Sequence changes in a minibinder against an Anaerolineae ferredoxin-type protein

The target is a 4Fe-4S ferredoxin-type domain-containing protein from an Anaerolineae bacterium.

Target sequence: MAKRRGLVVNLERCTGCFACEVACKQEHNLPEGEKWIHVETLGPYEVNGELAMDFVPLATDKCDFCKSRVAAGREPFCVETCPTQALALHDEEQILCLLRTGPRIQICKMGD

Starting binder: SERLRKLERRRFLRNLEGMIEFLERLLEDPDMSEINIDVIFEMAEANLKYLDDVDDDVIEKVRKIRDQRKSVKEVLKELIKIFEEILEEFLNQ

Computed backbone of the complex, before any changes:
Amino acid sequence: MAKRRGLVVNLERCTGCFACEVACKQEHNLPEGEKWIHVETLGPYEVNGELAMDFVPLATDKCDFCKSRVAAGREPFCVETCPTQALALHDEEQILCLLRTGPRIQICKMGD
Amino acid sequence: SERLRKLERRRFLRNLEGMIEFLERLLEDPDMSEINIDVIFEMAEANLKYLDDVDDDVIEKVRKIRDQRKSVKEVLKELIKIFEEILEEFLNQ
């Protein structure tokens, strides 16, 4: 199995607090105005007859899944800093399982 | 409409609670306290501008804290207090 991994967000846990943007900017020493992950608001739309509006972190193609951190046995900094554990780095099989098990998730970025 | 207002209220409440939780984690976790304080101020001002109807004097309080160049821990405590005051006012609506 190819070890493709993706950053995913649990939409029911995300608060839109921007902690992930802070962590990413700090970890990669990003210049002012540059973001490798950014928080969007989606909605309103209906989910099972109820209105919903979600915060969604979305990573740009510059995101490298914090490869230096992960090589050192740590989580991506955006995952580590997330106060509600909404973000996770999972392999493709784990993501498929999550899609089947029913929590509302969004893929923030899939790796190659 | 009442449905939209309920949704917006819930979203703002969750956002405020998440920001407070993040700041509290920075205060309590030495590894997290190494985050650059200027990036924390950028986050705080962005969130205040995102929240509708935040008084201009609240934004000015944040800017004064930034100008005083207090310790990271003092800054975090003051920011938490500001966001907690906003949360309390929001809950009383």

All structures and binding effects here are computed estimates that would need confirming by experiment.

The first variant is R11→K, in the binder's first helix, where the arginine rests against target strand residues M53 and F55. Relative to the parent sequence (the best design so far, here the starting one), predicted binding improves. The lysine keeps those contacts and adds a hydrogen bond to the M53 backbone, although binder I35 loses touch with target V22. The shorter side chain probably places its charged tip better against the strand. K11 is carried forward.

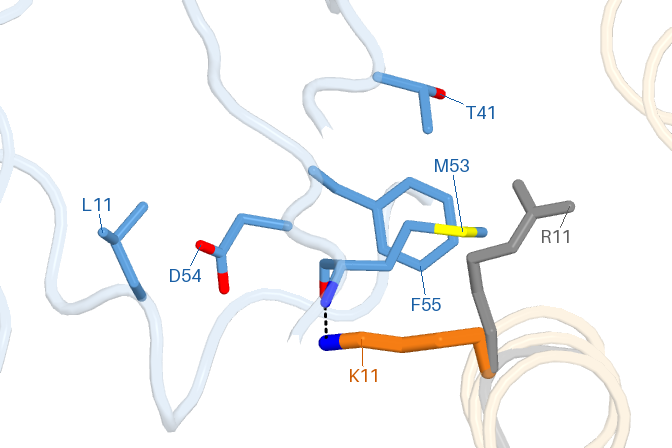
R11→K near target M53 and F55, with the old side chain in gray, the new one in orange and target residues in blue. In every panel, a dashed line is a polar contact in that particular model; the text follows the consensus of the predictions, so the two can differ.

Next is K11→R + R25→E, both in the first helix. Binder K11 holds the target strand, while R25 hydrogen-bonds to the backbone of target T81 and C82 and leans on P83. The pair is predicted to leave the binder far less able to bind, and no reliable pose emerges. Since the starting design docks with R11, suspicion falls on the glutamate, which cannot donate hydrogen bonds to backbone carbonyls.

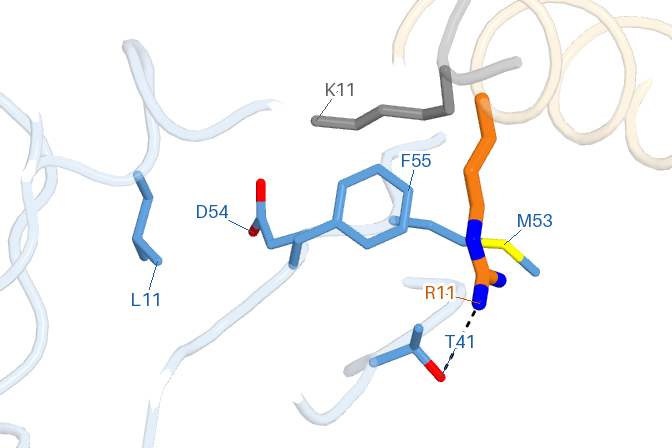
K11→R, shown with target T41, M53 and F55.

R14→I + F22→I also alters the first helix. Binder R14 hydrogen-bonds to the backbone of target R13, and F22 sits against target A19, V22 and T81. Versus the parent sequence, this is predicted to be a much weaker binder, with no convincing docked structure. A hydrogen-bond donor and an aromatic ring disappear together, so either loss could be responsible.

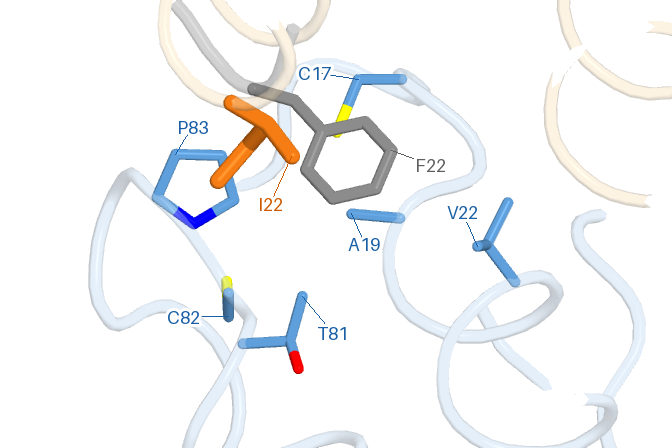
F22→I overlaid on the earlier design's pose, near target A19, V22 and T81.

In R3→M + E21→W, the first-helix residues being replaced touch target L51 and P83, respectively. Modelled binding deteriorates sharply, and the binder's placement becomes uncertain. Tryptophan may be too bulky beside the P83 loop, but its effect cannot be separated from that of the methionine.

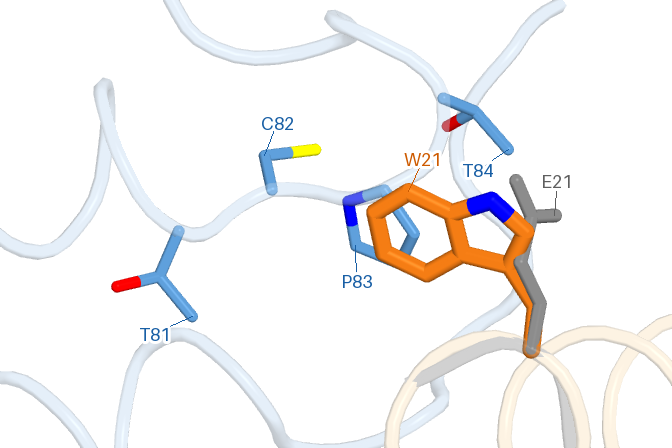
E21→W superimposed on the earlier design's pose, beside target residues T81 to T84.

R3→L + R66→V replaces the binder arginine on target L51 and a third-helix arginine that only grazes target E32. The predicted affinity comes out behind the parent's. Leucine still meets L51, and valine makes no lasting contact. Binder R14 gains a hydrogen bond to the target C14 backbone, and F22 reaches target C17. These contacts do not explain the decline, though removing positive charge near acidic target residues might contribute.

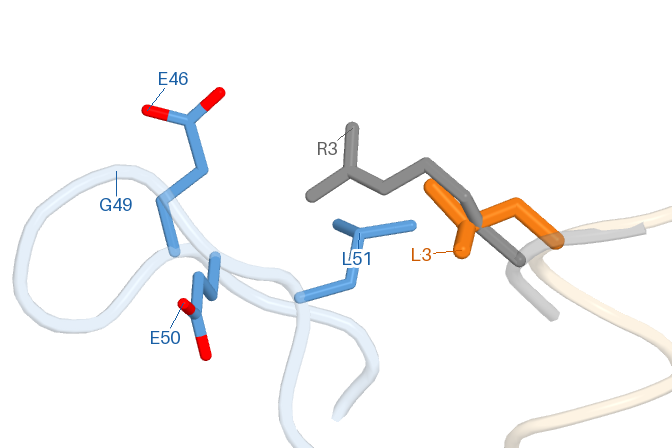
R3→L, shown with target E46, E50 and L51.

R3→Q + R25→Y exchanges the binder arginines that touch target L51 and the T81 to P83 stretch. Relative to the parent sequence, computed binding deteriorates. Neither new side chain keeps a stable contact with the target. Glutamine may offer L51 too little surface, and a rigid tyrosine may be unable to reach the backbone as arginine does.

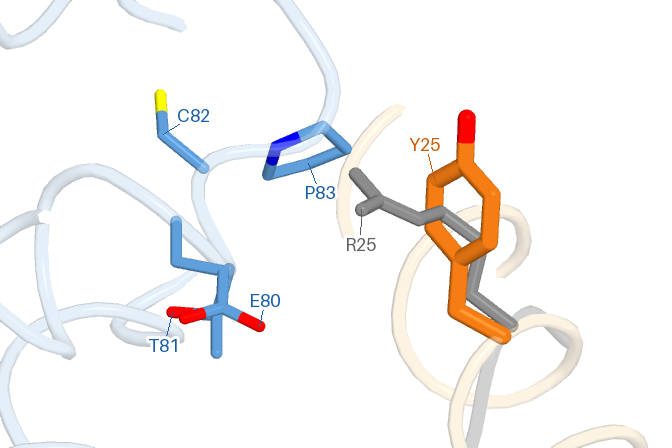
R25→Y beside target T81, C82 and P83.

E42→R + Y50→W moves to the binder's second helix. E42 forms a salt bridge with target K25, while Y50 hydrogen-bonds to target T41 and lies against T41 and F55. The variant is expected to be far less able to bind, and it finds no dependable pose. Arginine would put a positive charge opposite the target lysine, a plausible cause, though the larger ring at position 50 could also interfere.

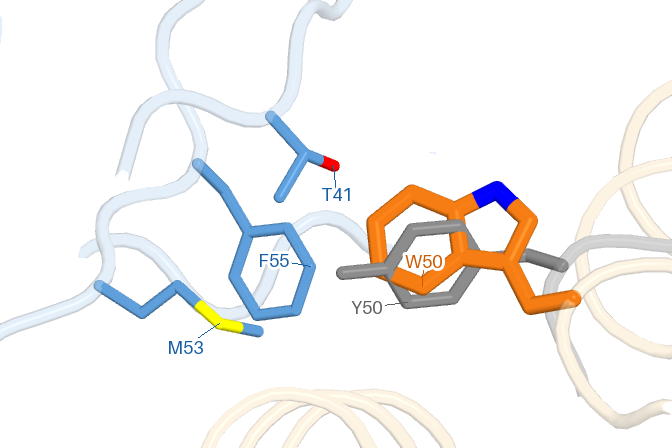
Y50→W placed on the earlier design's pose, with target T41, M53 and F55.

L4→V + E42→M changes a first-helix leucine touching target P44 and L51, along with the glutamate paired with target K25. Versus the parent, it is predicted to be a much weaker binder, with no trustworthy pose. Methionine cannot form the salt bridge, and valine has less reach than leucine. Both could matter.

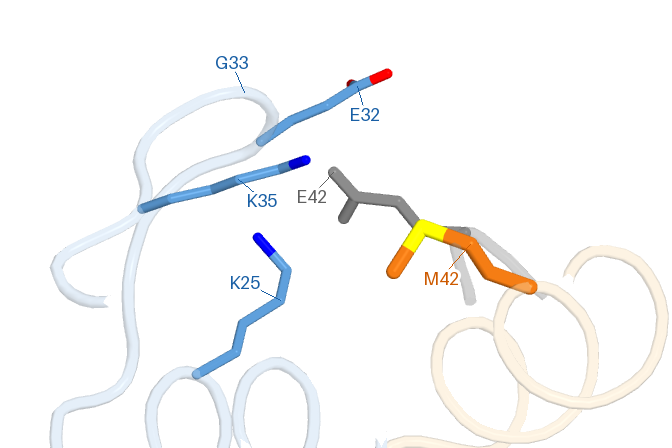
E42→M, shown with target K25, E32 and K35.

F22→I on its own replaces the binder ring that contacts target A19, V22 and T81. Predicted binding deteriorates severely, and the complex is no longer modelled with confidence. This change alone is therefore enough to account for the earlier result with R14→I. Being hydrophobic is apparently insufficient here: a short, branched isoleucine probably cannot cover the surface that phenylalanine does.

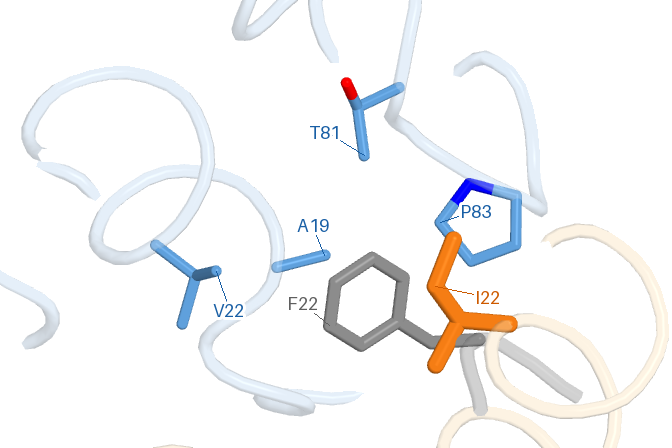
F22→I next to target A19, V22, T81 and P83.

E42→F, also alone, replaces the binder's salt-bridge partner for target K25. Its computed affinity comes out far behind the parent's, without a credible pose. Arginine, methionine and phenylalanine have now all fared badly here, and this variant isolates the position. The likely common cause is loss of the negative charge facing K25, with target K35 also nearby.

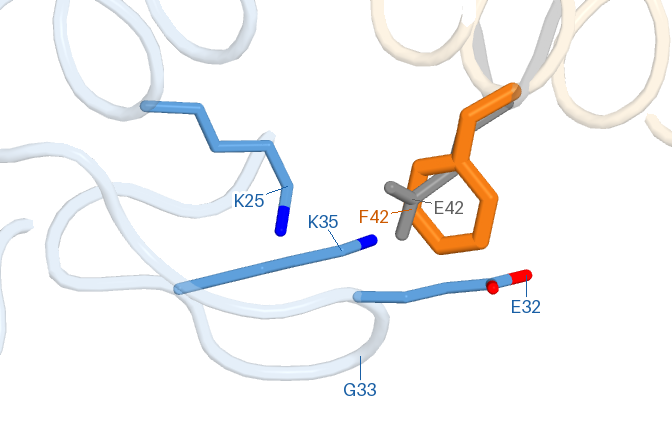
E42→F overlaid on the earlier design's pose, near target K25, E32 and K35.

R25→K changes the binder arginine that bonds to the backbone of target T81 and C82 and touches P83. Relative to the parent sequence, predicted binding improves. The lysine hydrogen-bonds to the backbone of target E80 and T81 instead. Taken with the glutamate and tyrosine variants, this suggests the site suits a flexible, positively charged donor, with lysine fitting somewhat better than arginine. K25 stays in the binder.

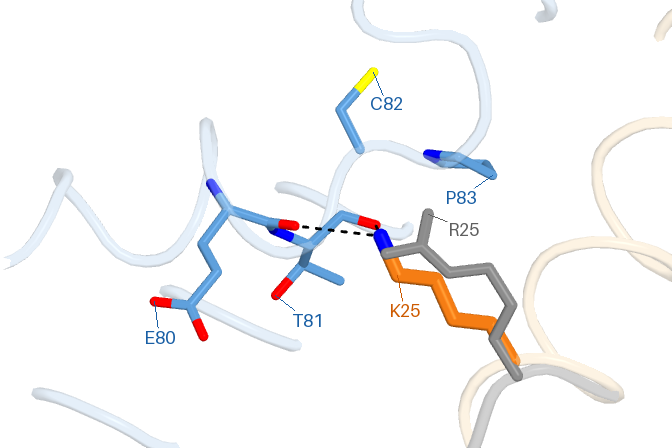
R25→K alongside target E80, T81, C82 and P83.

G18→R adds a side chain in the binder's first helix, where glycine makes only glancing contact with target T15, C17 and P83. It is predicted to leave the binder much less able to bind, and no well-defined complex results. Sparse contact need not mean spare room: the helix probably passes so close to these target loops that arginine cannot fit.

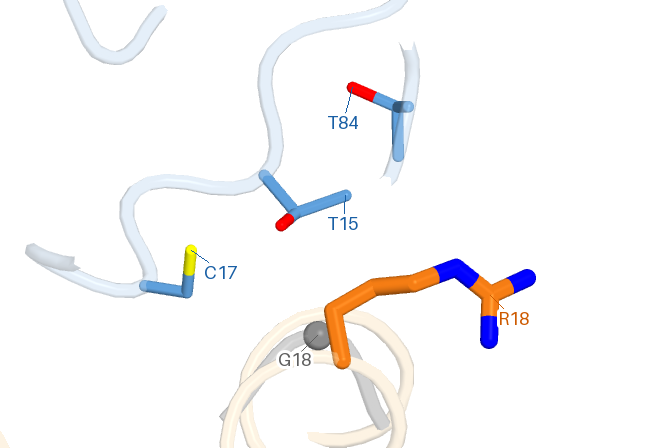
G18→R, shown with target T15, C17 and T84.

R10→Q + V39→I replaces a first-helix arginine that just brushes target L51 and a second-helix valine resting on target V22 and K25. Versus the parent sequence, this is predicted to be the stronger binder. Glutamine makes no regular contact, while isoleucine keeps the valine's partners and extends to target Q26. Binder R14 also gains a bond to the target R13 backbone and contact with T15, and N15 meets target F55. Fuller packing against the target helix is a reasonable explanation, but neither change is tested alone. Both are kept.

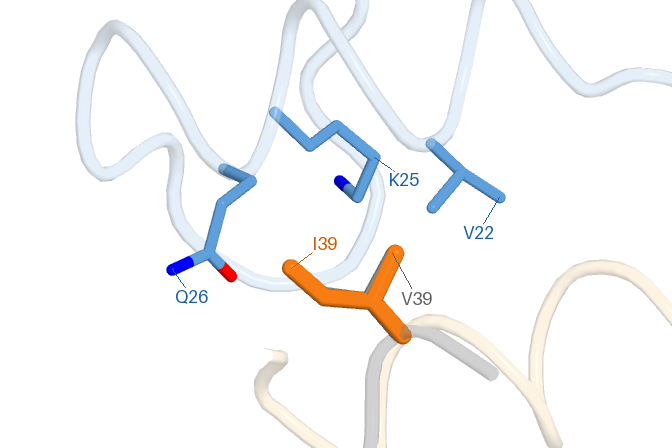
V39→I against target V22, K25 and Q26.

G18→Q returns to the binder glycine, which now lightly touches target T15 and C17. Modelled binding deteriorates steeply, again without a reliable pose. Glutamine is neutral and smaller than arginine, so the shared problem is more likely crowding than charge.

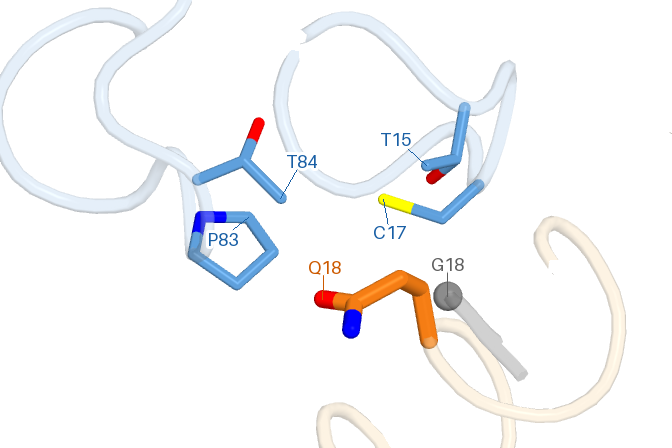
G18→Q among target T15, C17, P83 and T84.

E2→R + Y50→D changes a residue near the binder's N-terminus with no lasting target contact, and the second-helix tyrosine bonded to target T41. The predicted affinity comes out ahead of the parent's. Neither new residue contacts the target consistently, but binder M19, F22 and L23 all gain contact with target F18. Removing the tyrosine may let the binder settle around that ring, although the charge changes could also contribute. Both changes join the parent sequence.

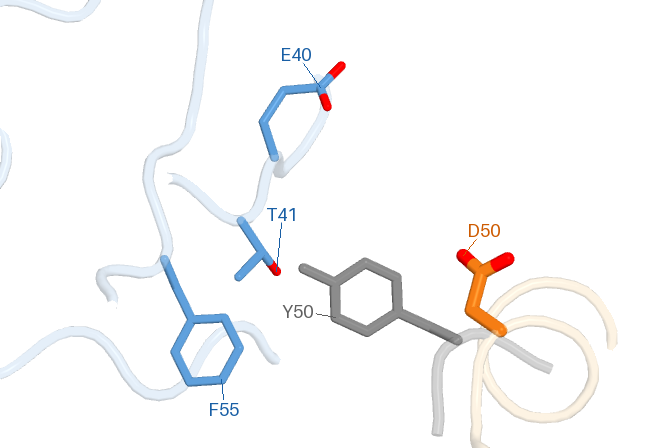
Y50→D, shown with target E40, T41 and F55.

E8→Y + A46→E replaces a first-helix glutamate lying on target M53 and a second-helix alanine with no persistent contact. Relative to the parent sequence, computed binding improves. Tyrosine keeps the M53 contact, and the new glutamate forms a salt bridge with target K35, though it also sits near the like charge of target E21. Binder R14 loses its bond to the target R13 backbone. An aromatic ring suits methionine and the salt bridge may outweigh the repulsion, so either change could be helping. Both are carried forward.

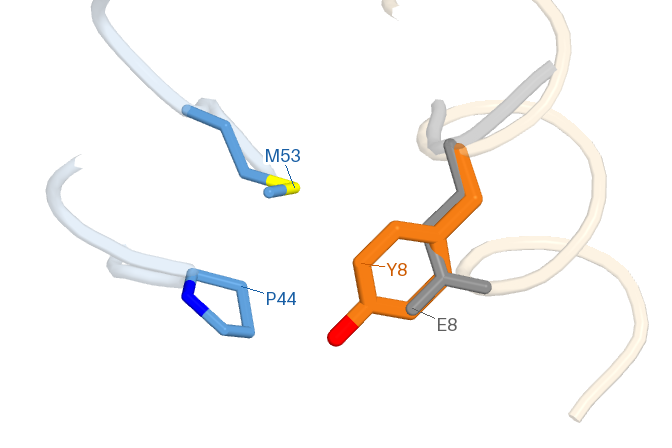
E8→Y near target P44 and M53.

I35→K lies in the loop between the binder's first two helices, where isoleucine makes only marginal contact with target Q26. The variant is expected to be less able to bind. Lysine likewise just skims Q26, but neighboring binder N36 loses its backbone hydrogen bond to that residue and merely rests against it. Binder E42 also ends up near the like charge of target E32. The isoleucine may matter mainly for holding the loop in shape.

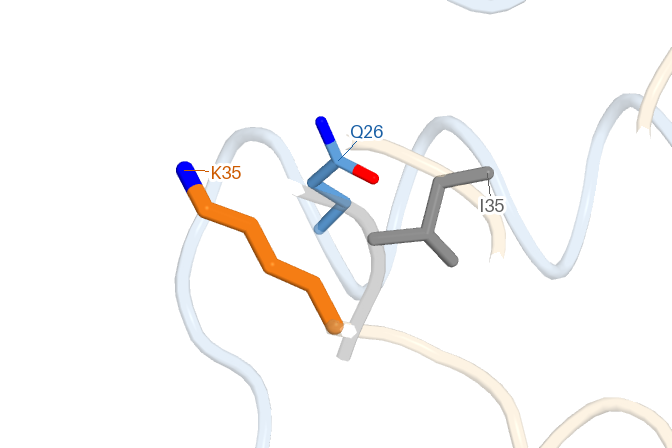
I35→K beside target Q26.

I35→K + D38→N combines that loop change with replacement of a second-helix aspartate that has no regular target contact. Versus the parent sequence, it is predicted to be the weaker binder. Neither new residue engages the target steadily. Binder R3, L4 and M32 gain contacts with the target's G49 backbone, L51 and A23, respectively, but the N36 backbone bond to target Q26 is lost again, as is the I39 contact there. The repeat supports the idea that lysine disturbs this loop.

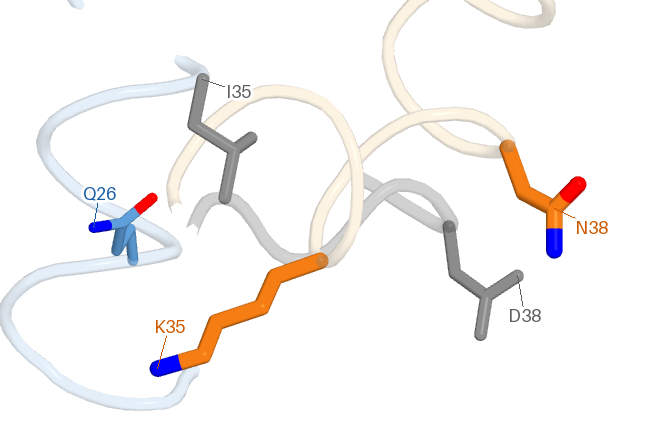
I35→K + D38→N, shown with target Q26.

R3→F + N15→W alters two first-helix residues. Binder R3 touches target L51, while N15 hydrogen-bonds to the backbone of target T15 and G16 and contacts F55. Predicted binding deteriorates. Phenylalanine makes no stable contact. Tryptophan keeps the G16 bond and lies against G16 and F18, but gives up T15 and F55. Binder K11 shifts its hydrogen bond from the target M53 backbone to T41, R14 bonds to the target L11 backbone, and L23 leaves target F18. The large ring may be displacing the helix, though the loss of R3 could share the blame.

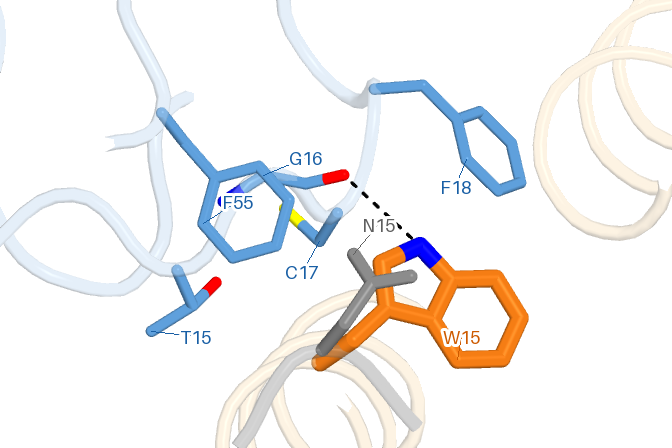
N15→W near target T15, G16, F18 and F55.

The best design overall is the one reached with E8→Y + A46→E. It carries E2→R + E8→Y + R10→Q + R11→K + R25→K + V39→I + A46→E + Y50→D, has a confidently modelled interface, and is predicted to bind far better than the start.

Final binder: SRRLRKLYRQKFLRNLEGMIEFLEKLLEDPDMSEINIDIIFEMAEENLKDLDDVDDDVIEKVRKIRDQRKSVKEVLKELIKIFEEILEEFLNQ

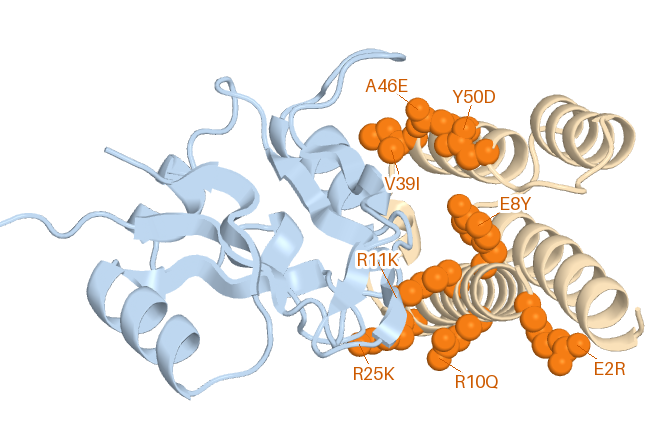
The final complex, with the target in pale blue, the binder in pale orange and side chains that differ from the start as orange spheres.

Against this target, the predictions favor a hydrophobic center. Binder F22 covers target F18, A19 and V22, supported by M19, L23, I39, I40 and M43. Position 22 appears to need its aromatic ring, and position 18 the minimal bulk of glycine. Along the target's L51 to F55 strand, binder L7 and Y8 supply packing. R3 seems worth keeping too, although its replacements all came paired with other changes.

Around that center, the predictions favor hydrogen bonds to the target's backbone, with lysine at binder positions 11 and 25, and R14 and N15 along the target's E12 to G16 loop. They also favor negative charge facing the target's lysines, most clearly binder E42 against K25 and more tentatively E46 against K35. Binder I35 seems to help its loop keep hold of target Q26, while the tyrosine at position 50 is dispensable.

The changes to avoid, on these predictions, are a long side chain at binder position 18, isoleucine at 22, loss of the acid at 42, lysine at 35 and probably loss of the positive charge at 25.